Engineer: This site on a Salmonella enterica acetyltransferase offers an exposed strand edge, aromatic patches and scattered charges. How does an 89-residue minibinder satisfy backbone hydrogen bonds, cover greasy surfaces and accommodate those charges at once?

The target is: MRDVYLPAAQTWVWEESGQLKGFVSVLEACFVGALFVSPDALRHGIGKALLEYVQQRFPLLSLEVYQKNQSAVNFYHALGFRIEDSAWQEDTSHPTWIMSWQADQMP

The starting binder is: QNHIKIRELKGFNFAEIFDDDAEFSEEQQEIVRKIFKFVKETMKNDKKLMKRAAKALGISEDELIEAFEESAHDFKGMRKLLRKILRAL

Predicted structure:
Amino acid sequence: MRDVYLPAAQTWVWEESGQLKGFVSVLEACFVGALFVSPDALRHGIGKALLEYVQQRFPLLSLEVYQKNQSAVNFYHALGFRIEDSAWQEDTSHPTWIMSWQADQMP
Amino acid sequence: QNHIKIRELKGFNFAEIFDDDAEFSEEQQEIVRKIFKFVKETMKNDKKLMKRAAKALGISEDELIEAFEESAHDFKGMRKLLRKILRAL
């Protein structure tokens, strides 16, 4: 029987006074597997701060986002991610975008 | 004051939430409980997000709220609900 391989995931949280306001997880040092931010925290730029934090630590990032989630697509696009491909999420029967970002190669 | 707002959850592999066979230390379980509480409160305060999650799970919003309350008493249930919600969003 095959061994179950779990991807290595690193997770960072934004906390204020012991309360989580958001978190981001990066799988295999390249895939943003989760970014979850409360609406109040989103209005204060915490989602941007979390994503920029991991952008400073990884030279290449990719993610998958439902095509119907326009606000998330716009958010990632504003942070320099671009659409590279589309996919089909079997579990939910919804199309997704595969988006990627690469750290600037230095001038 | 040097209050760090972003910190890494060392010793915690988020992907294990999605693995039925994963075992969690007491410290790791506390991290999962903290994440669960945060997700629950976020969804209770965001009507659009609550509706979207309930629809994706094929249940009513009231059923989802009840699921959050029931899951708070059982770590395995807490994990399963959290996994379903994060996958749906």

Analyst: It starts by pairing its first strand with the target's and laying helices near target F23 and F36. All structures and binding effects here are computed, not measured. Each variant is compared with the baseline, the best design so far.

Engineer: Binder K5 touches target W14, pairs backbones with E15 and forms a salt bridge with E16. Binder N13 hydrogen-bonds to the backbone of target P7 and A9. Is K5M+N13I predicted to improve on the baseline?

Analyst: No, it is a large step backward, with no reliable placement of the binder. Both substitutions remove polar groups that had partners, so either could be responsible.

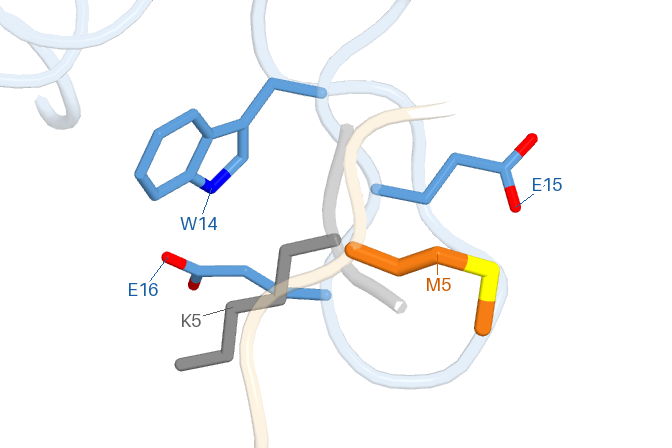
K5M beside target W14, E15 and E16, with the old side chain gray, the new one orange and target residues blue. Here and below, any dashes link polar atoms that lie close in one sampled model; a bond that most other predictions lack is treated as absent in the text.

Engineer: Binder D46 rests against target P39. Good or bad for predicted binding: K5E+D46L?

Analyst: Bad. Binder L46 still reaches P39, and E5 keeps the backbone pairing. But E5 loses the W14 contact and the salt bridge and puts negative charge near target E15, a likely cost.

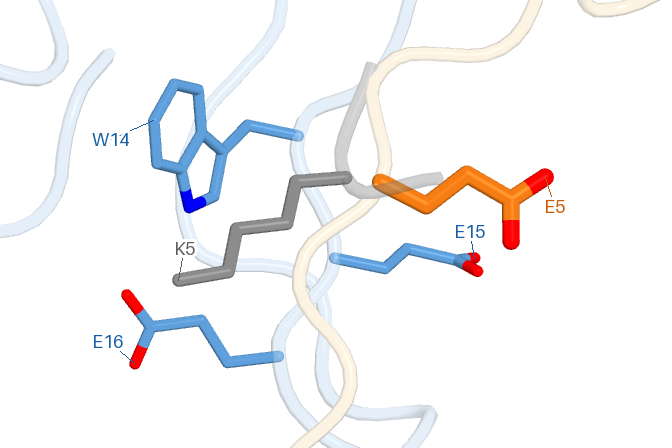
K5E with target W14, E15 and E16.

Engineer: Binder F38 covers target L20 through F23 and F36 through S38. What's the predicted outcome of N13D+F38L?

Analyst: A reduction. Binder L38 keeps only the L20 through F23 stretch, while D13 merely grazes target A9. Aspartate lacks asparagine's amide donor, which may explain the lost backbone bonds.

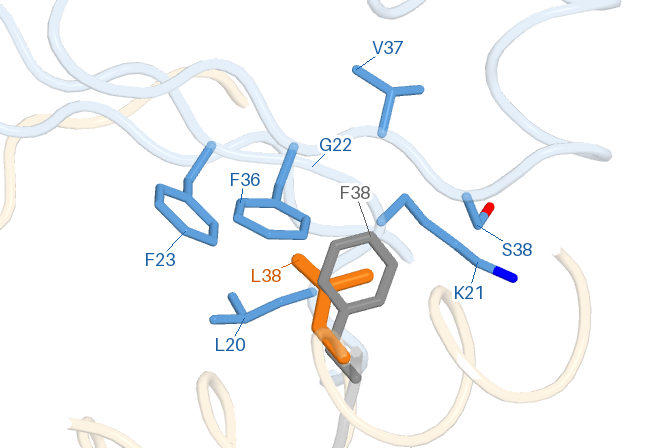
F38L with target L20 through F23 and F36 through S38.

Engineer: Binder I35 contacts target F23. Is I35M+F38L a predicted improvement?

Analyst: Yes, and it becomes the baseline. Binder M35 stays on F23, L38 now reaches target F36 as well, and binder I6 picks up target A49. Flexible methionine may fit well beside the smaller leucine. This also casts suspicion on N13D in the previous variant.

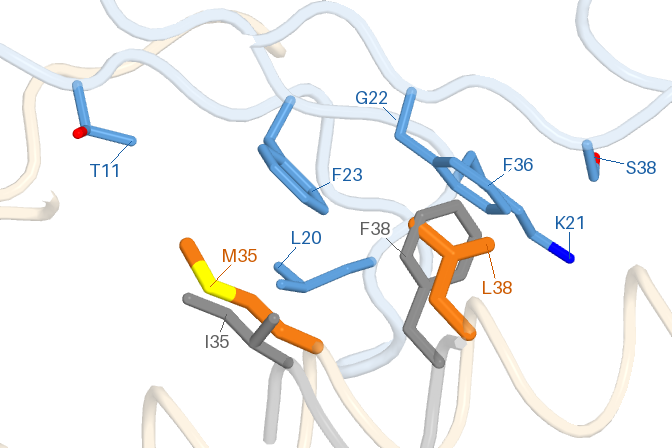
I35M+F38L amid target L20 through F23, F36 and S38.

Engineer: Binder I6 nestles among target W12, W14, A49, L50 and Y53. Good or bad for modelled binding: I6V+N13F, again replacing the backbone-bonding asparagine?

Analyst: Bad. The binder shifts, its V6 only brushes target Y53, and its F13 lies against target A8 without the hydrogen bonds. Binder R7 loses its salt bridge and F14 loses target F23 and S25. Valine may be too short, though either substitution could drive the shift.

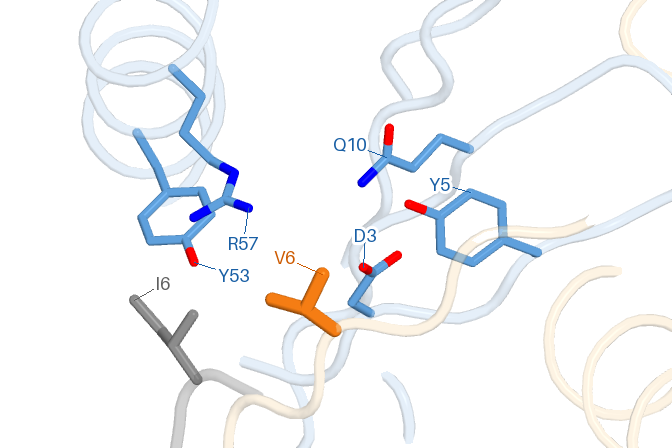
I6V, with the old binder overlaid on the new pose, near target D3, Y5, Q10, Y53 and R57.

Engineer: Binder K5 still has its salt bridge, while A56 has no lasting target contact. What's the predicted outcome of K5R+A56I?

Analyst: An improvement, so both carry forward. Binder R5 preserves lysine's contacts, I56 reaches target Y66, K68, T92 and H94, and binder R52 gains a hydrogen bond to target N69. The added surface at 56 is the likelier cause, though it isn't isolated.

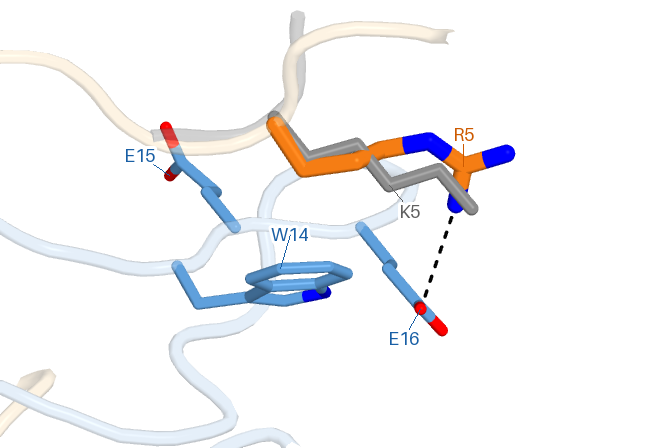
K5R with target W14, E15 and E16.

Engineer: Binder R7 pairs with and leans on target V13 and forms a salt bridge with E15. Binder R87 has a backbone hydrogen bond with target Y66 and a salt bridge with D91. Is R7E+R87E predicted to beat the baseline?

Analyst: No, it is a step backward. The backbone bonds survive, but both salt bridges become encounters between negative charges, which probably repel.

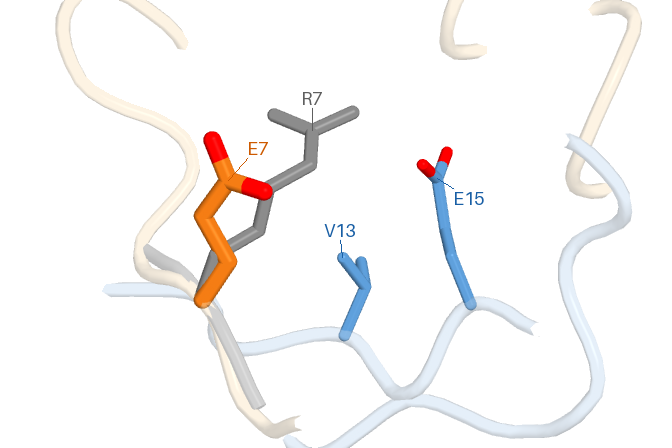
R7E with target V13 and E15.

Engineer: Binder R52 contacts target K68 and hydrogen-bonds to N69, near the patch I56 covers. Good or bad for predicted binding: R52K+I56L?

Analyst: Bad. Binder K52 hardly reaches N69, L56 keeps only target T92, and binder R87 and L89 lose contacts too. This patch seems sensitive to shape even when charge and greasiness are conserved.

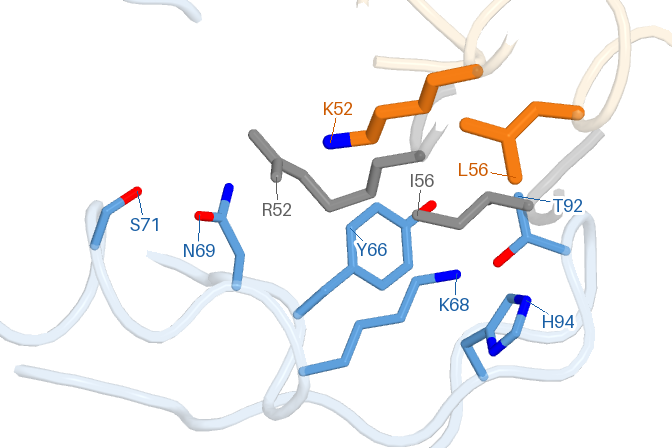
R52K+I56L with target Y66, K68, N69, S71, T92 and H94.

Engineer: Binder E8 hydrogen-bonds to target Q10 and touches W12. Binder K34 contacts target L20 and forms a salt bridge with E15, as R87 does with D91. What's the predicted outcome of E8F+K34S+R87N?

Analyst: No meaningful shift, so the baseline stays. Binder F8 lies against Q10 and W12, S34 grazes L20, and N87 keeps the backbone bond. Both salt bridges go, so either they matter little or the new aromatic contact compensates.

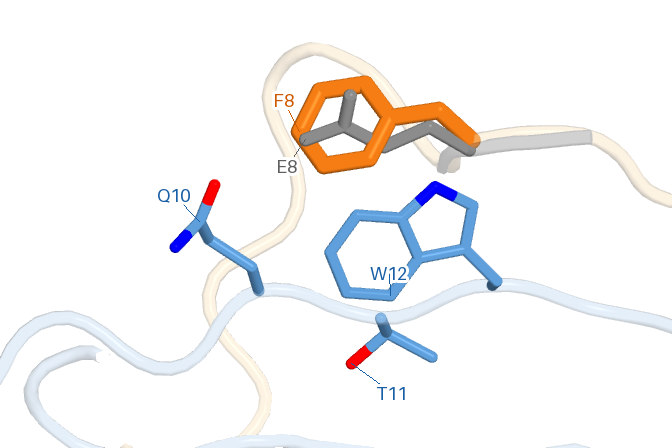
E8F with target Q10, T11 and W12.

Engineer: Binder L9 pairs backbones with target T11 and contacts T11 and V13, while binder K37 skims target Q19. Is L9F+K37H a predicted improvement?

Analyst: No, a step backward. Binder F9 keeps the pairing and V13 but stops nestling against T11, H37 has no stable contact, and binder R52 loses its bond to target N69. The ring may fit less well, but these small changes don't settle the cause.

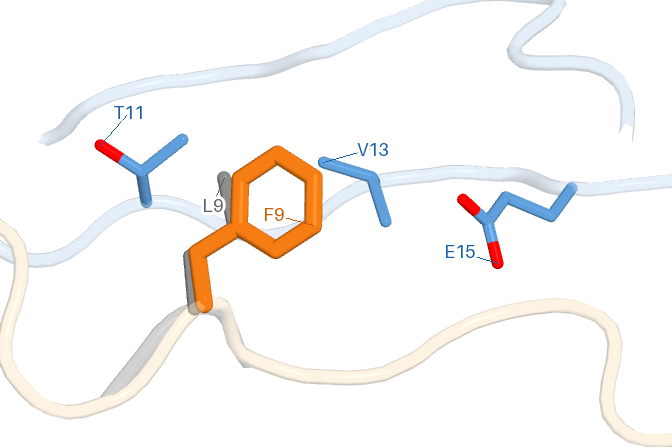
L9F with target T11, V13 and E15.

Engineer: Binder F12 only brushes target A9 and T11, and D46 sits by target P39. Good or bad for predicted binding: F12Q+D46L?

Analyst: Very bad, with no dependable pose. D46L allowed a pose earlier, which points toward F12Q. The sparse contacts don't explain it, though F12 might support the binder's own loop.

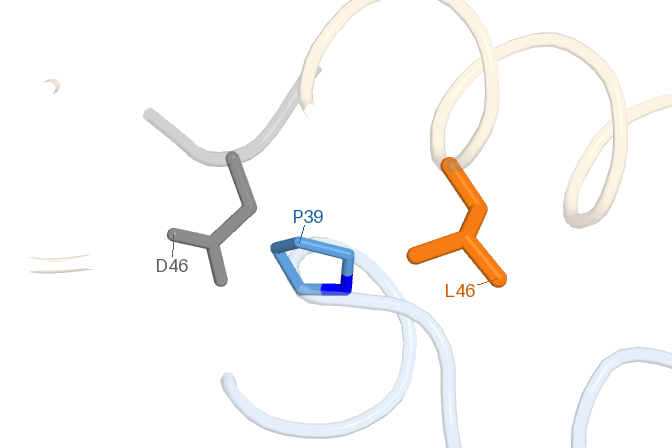
D46L near target P39, with the variant overlaid on the earlier design's pose.

Engineer: Binder F14 covers target F23, S25 and A34, and R7 bridges to target E15. What's the predicted outcome of R7Y+F14L?

Analyst: A reduction. Binder Y7 keeps V13 and both touches and hydrogen-bonds to E15. But L14 only skims its patch, and binder I6 loses target W12 and L50. Losing the large ring at 14 looks like the main cost.

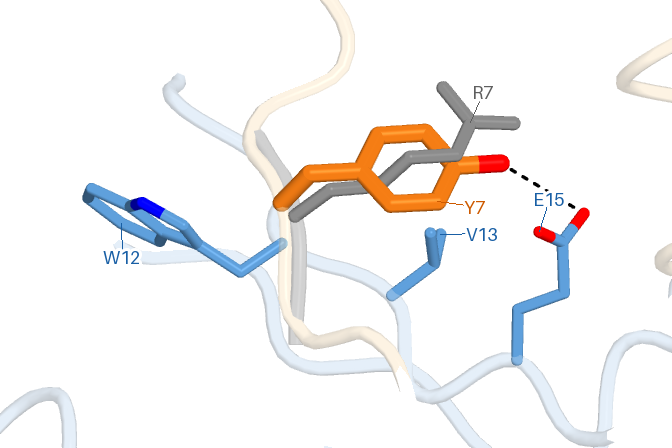
R7Y with target W12, V13 and E15.

Engineer: Binder E8 bonds to target Q10, F12 grazes target A9 and T11, and L38 spans target L20 through F23, F36 and S38. Is E8D+F12Q+L38Q predicted to improve matters?

Analyst: No, it is a large step backward, and the model cannot place the binder confidently. F12Q is again a suspect, but so is a polar amide on the largely greasy patch under position 38.

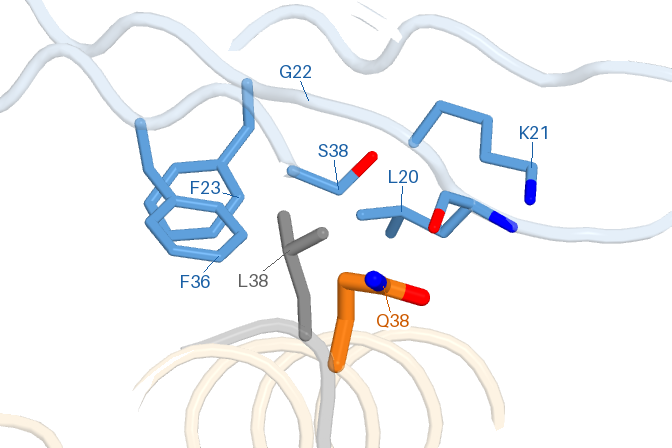
L38Q with target L20 through F23, F36 and S38.

Engineer: Binder M35 rests on target F23, R87 engages target Y66 and D91, and A88 just reaches Y66. Good or bad for modelled binding: M35N+R87M+A88Y?

Analyst: Very bad, leaving no trustworthy pose. Asparagine may cover F23 poorly, or tyrosine may crowd Y66. The lost salt bridge seems an insufficient explanation, since the R87N variant manages without it.

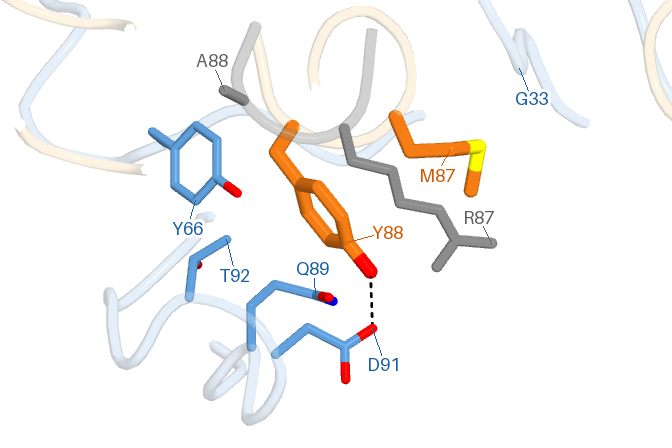
R87M+A88Y with target G33, Y66, Q89, D91 and T92.

Engineer: Binder I6 contacts target W12, W14, L50 and Y53, R7 engages target V13 and E15, and L89 touches target F36. What's the predicted outcome of I6M+R7Y+L89Q?

Analyst: An improvement, making this the baseline. Binder M6 keeps all but W12, and Y7 again hydrogen-bonds to E15, now with binder F14 intact. Binder Q89 makes backbone hydrogen bonds with target Y66 and N69, while R87 loses its own. Binder H3 pairs with target S17, and K55 reaches target K68 and H94. The wider bonding network plausibly helps, but no single substitution can take the credit.

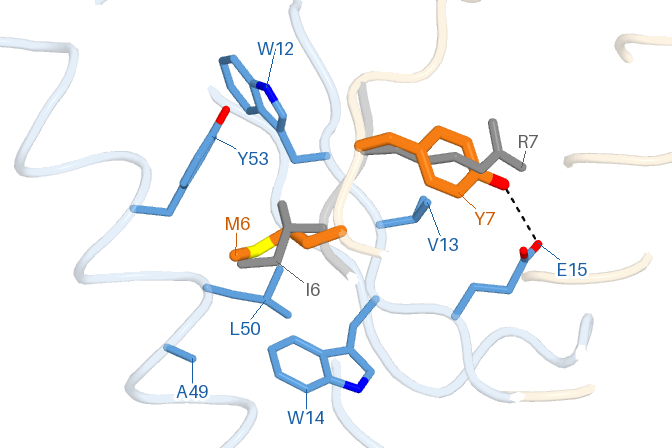
I6M+R7Y with target W12 through E15, A49, L50 and Y53.

Engineer: With binder Y7 on target V13 and E15, and L38 across the target's F23 and F36 patch, is Y7L+L38M a predicted improvement?

Analyst: No, a step backward. Binder L7 keeps V13 but loses E15, while M38 merely trades target G22 for V37. Losing tyrosine's ring and hydroxyl is the likelier cause.

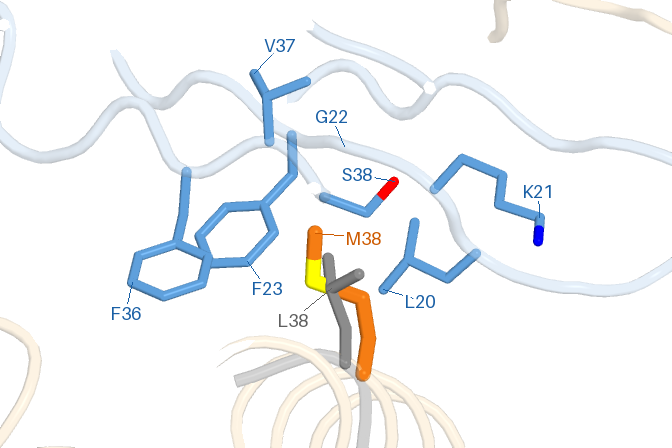
L38M with target L20 through F23 and F36 through S38.

Engineer: Binder L49 grazes target F36. Binder K55 lies against target K68, despite their like charges, and has a backbone hydrogen bond with H94. Good or bad for predicted binding: L49M+K55D?

Analyst: Neither, so the baseline stays. Binder M49 remains peripheral, and D55 forms a salt bridge with K68 but gives up lysine's packing and the H94 bond. Those changes may cancel.

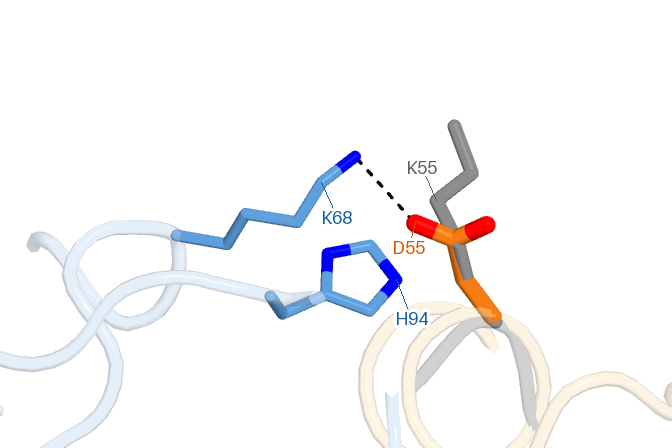
K55D with target K68 and H94.

Engineer: Which design is best overall?

Analyst: The one carrying K5R+I6M+R7Y+I35M+F38L+A56I+L89Q, which has a confident interface and is predicted to bind far better than the start.

Its sequence is: QNHIRMYELKGFNFAEIFDDDAEFSEEQQEIVRKMFKLVKETMKNDKKLMKRAAKILGISEDELIEAFEESAHDFKGMRKLLRKILRAQ

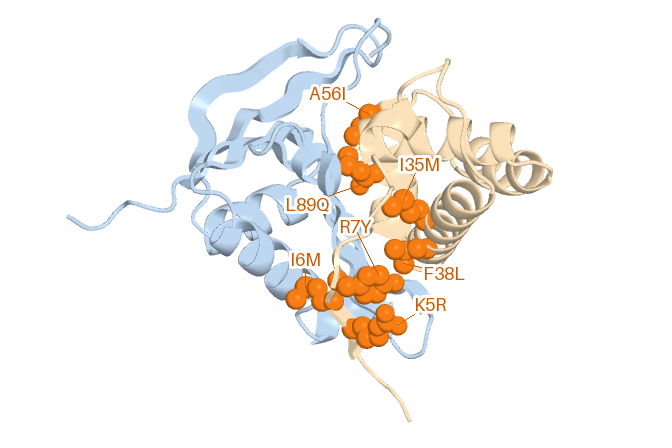
The final complex, with the target pale blue, the binder pale orange and side chains changed from the start as orange spheres.

Engineer: What does this target want from a binder?

Analyst: The predictions favor backbone pairing through binder positions 3, 5, 7 and 9, with a positive side chain at 5, methionine or isoleucine at 6, tyrosine or arginine at 7 and leucine at 9. They favor keeping binder F12, the amide of N13 and the ring of F14. Target F23 and F36 suit greasy partners, here binder M35, L38 and V39. Around target Y66 and N69, binder R52, I56 and Q89 supply shape and hydrogen bonds.

They disfavor acids at binder 5 and 7 near target E15, smaller side chains at 6 and 14, and polar ones at 12, 35 and 38. Gaining or losing a peripheral salt bridge need not change predicted binding. Because the substitutions come in groups, each preference remains an inference.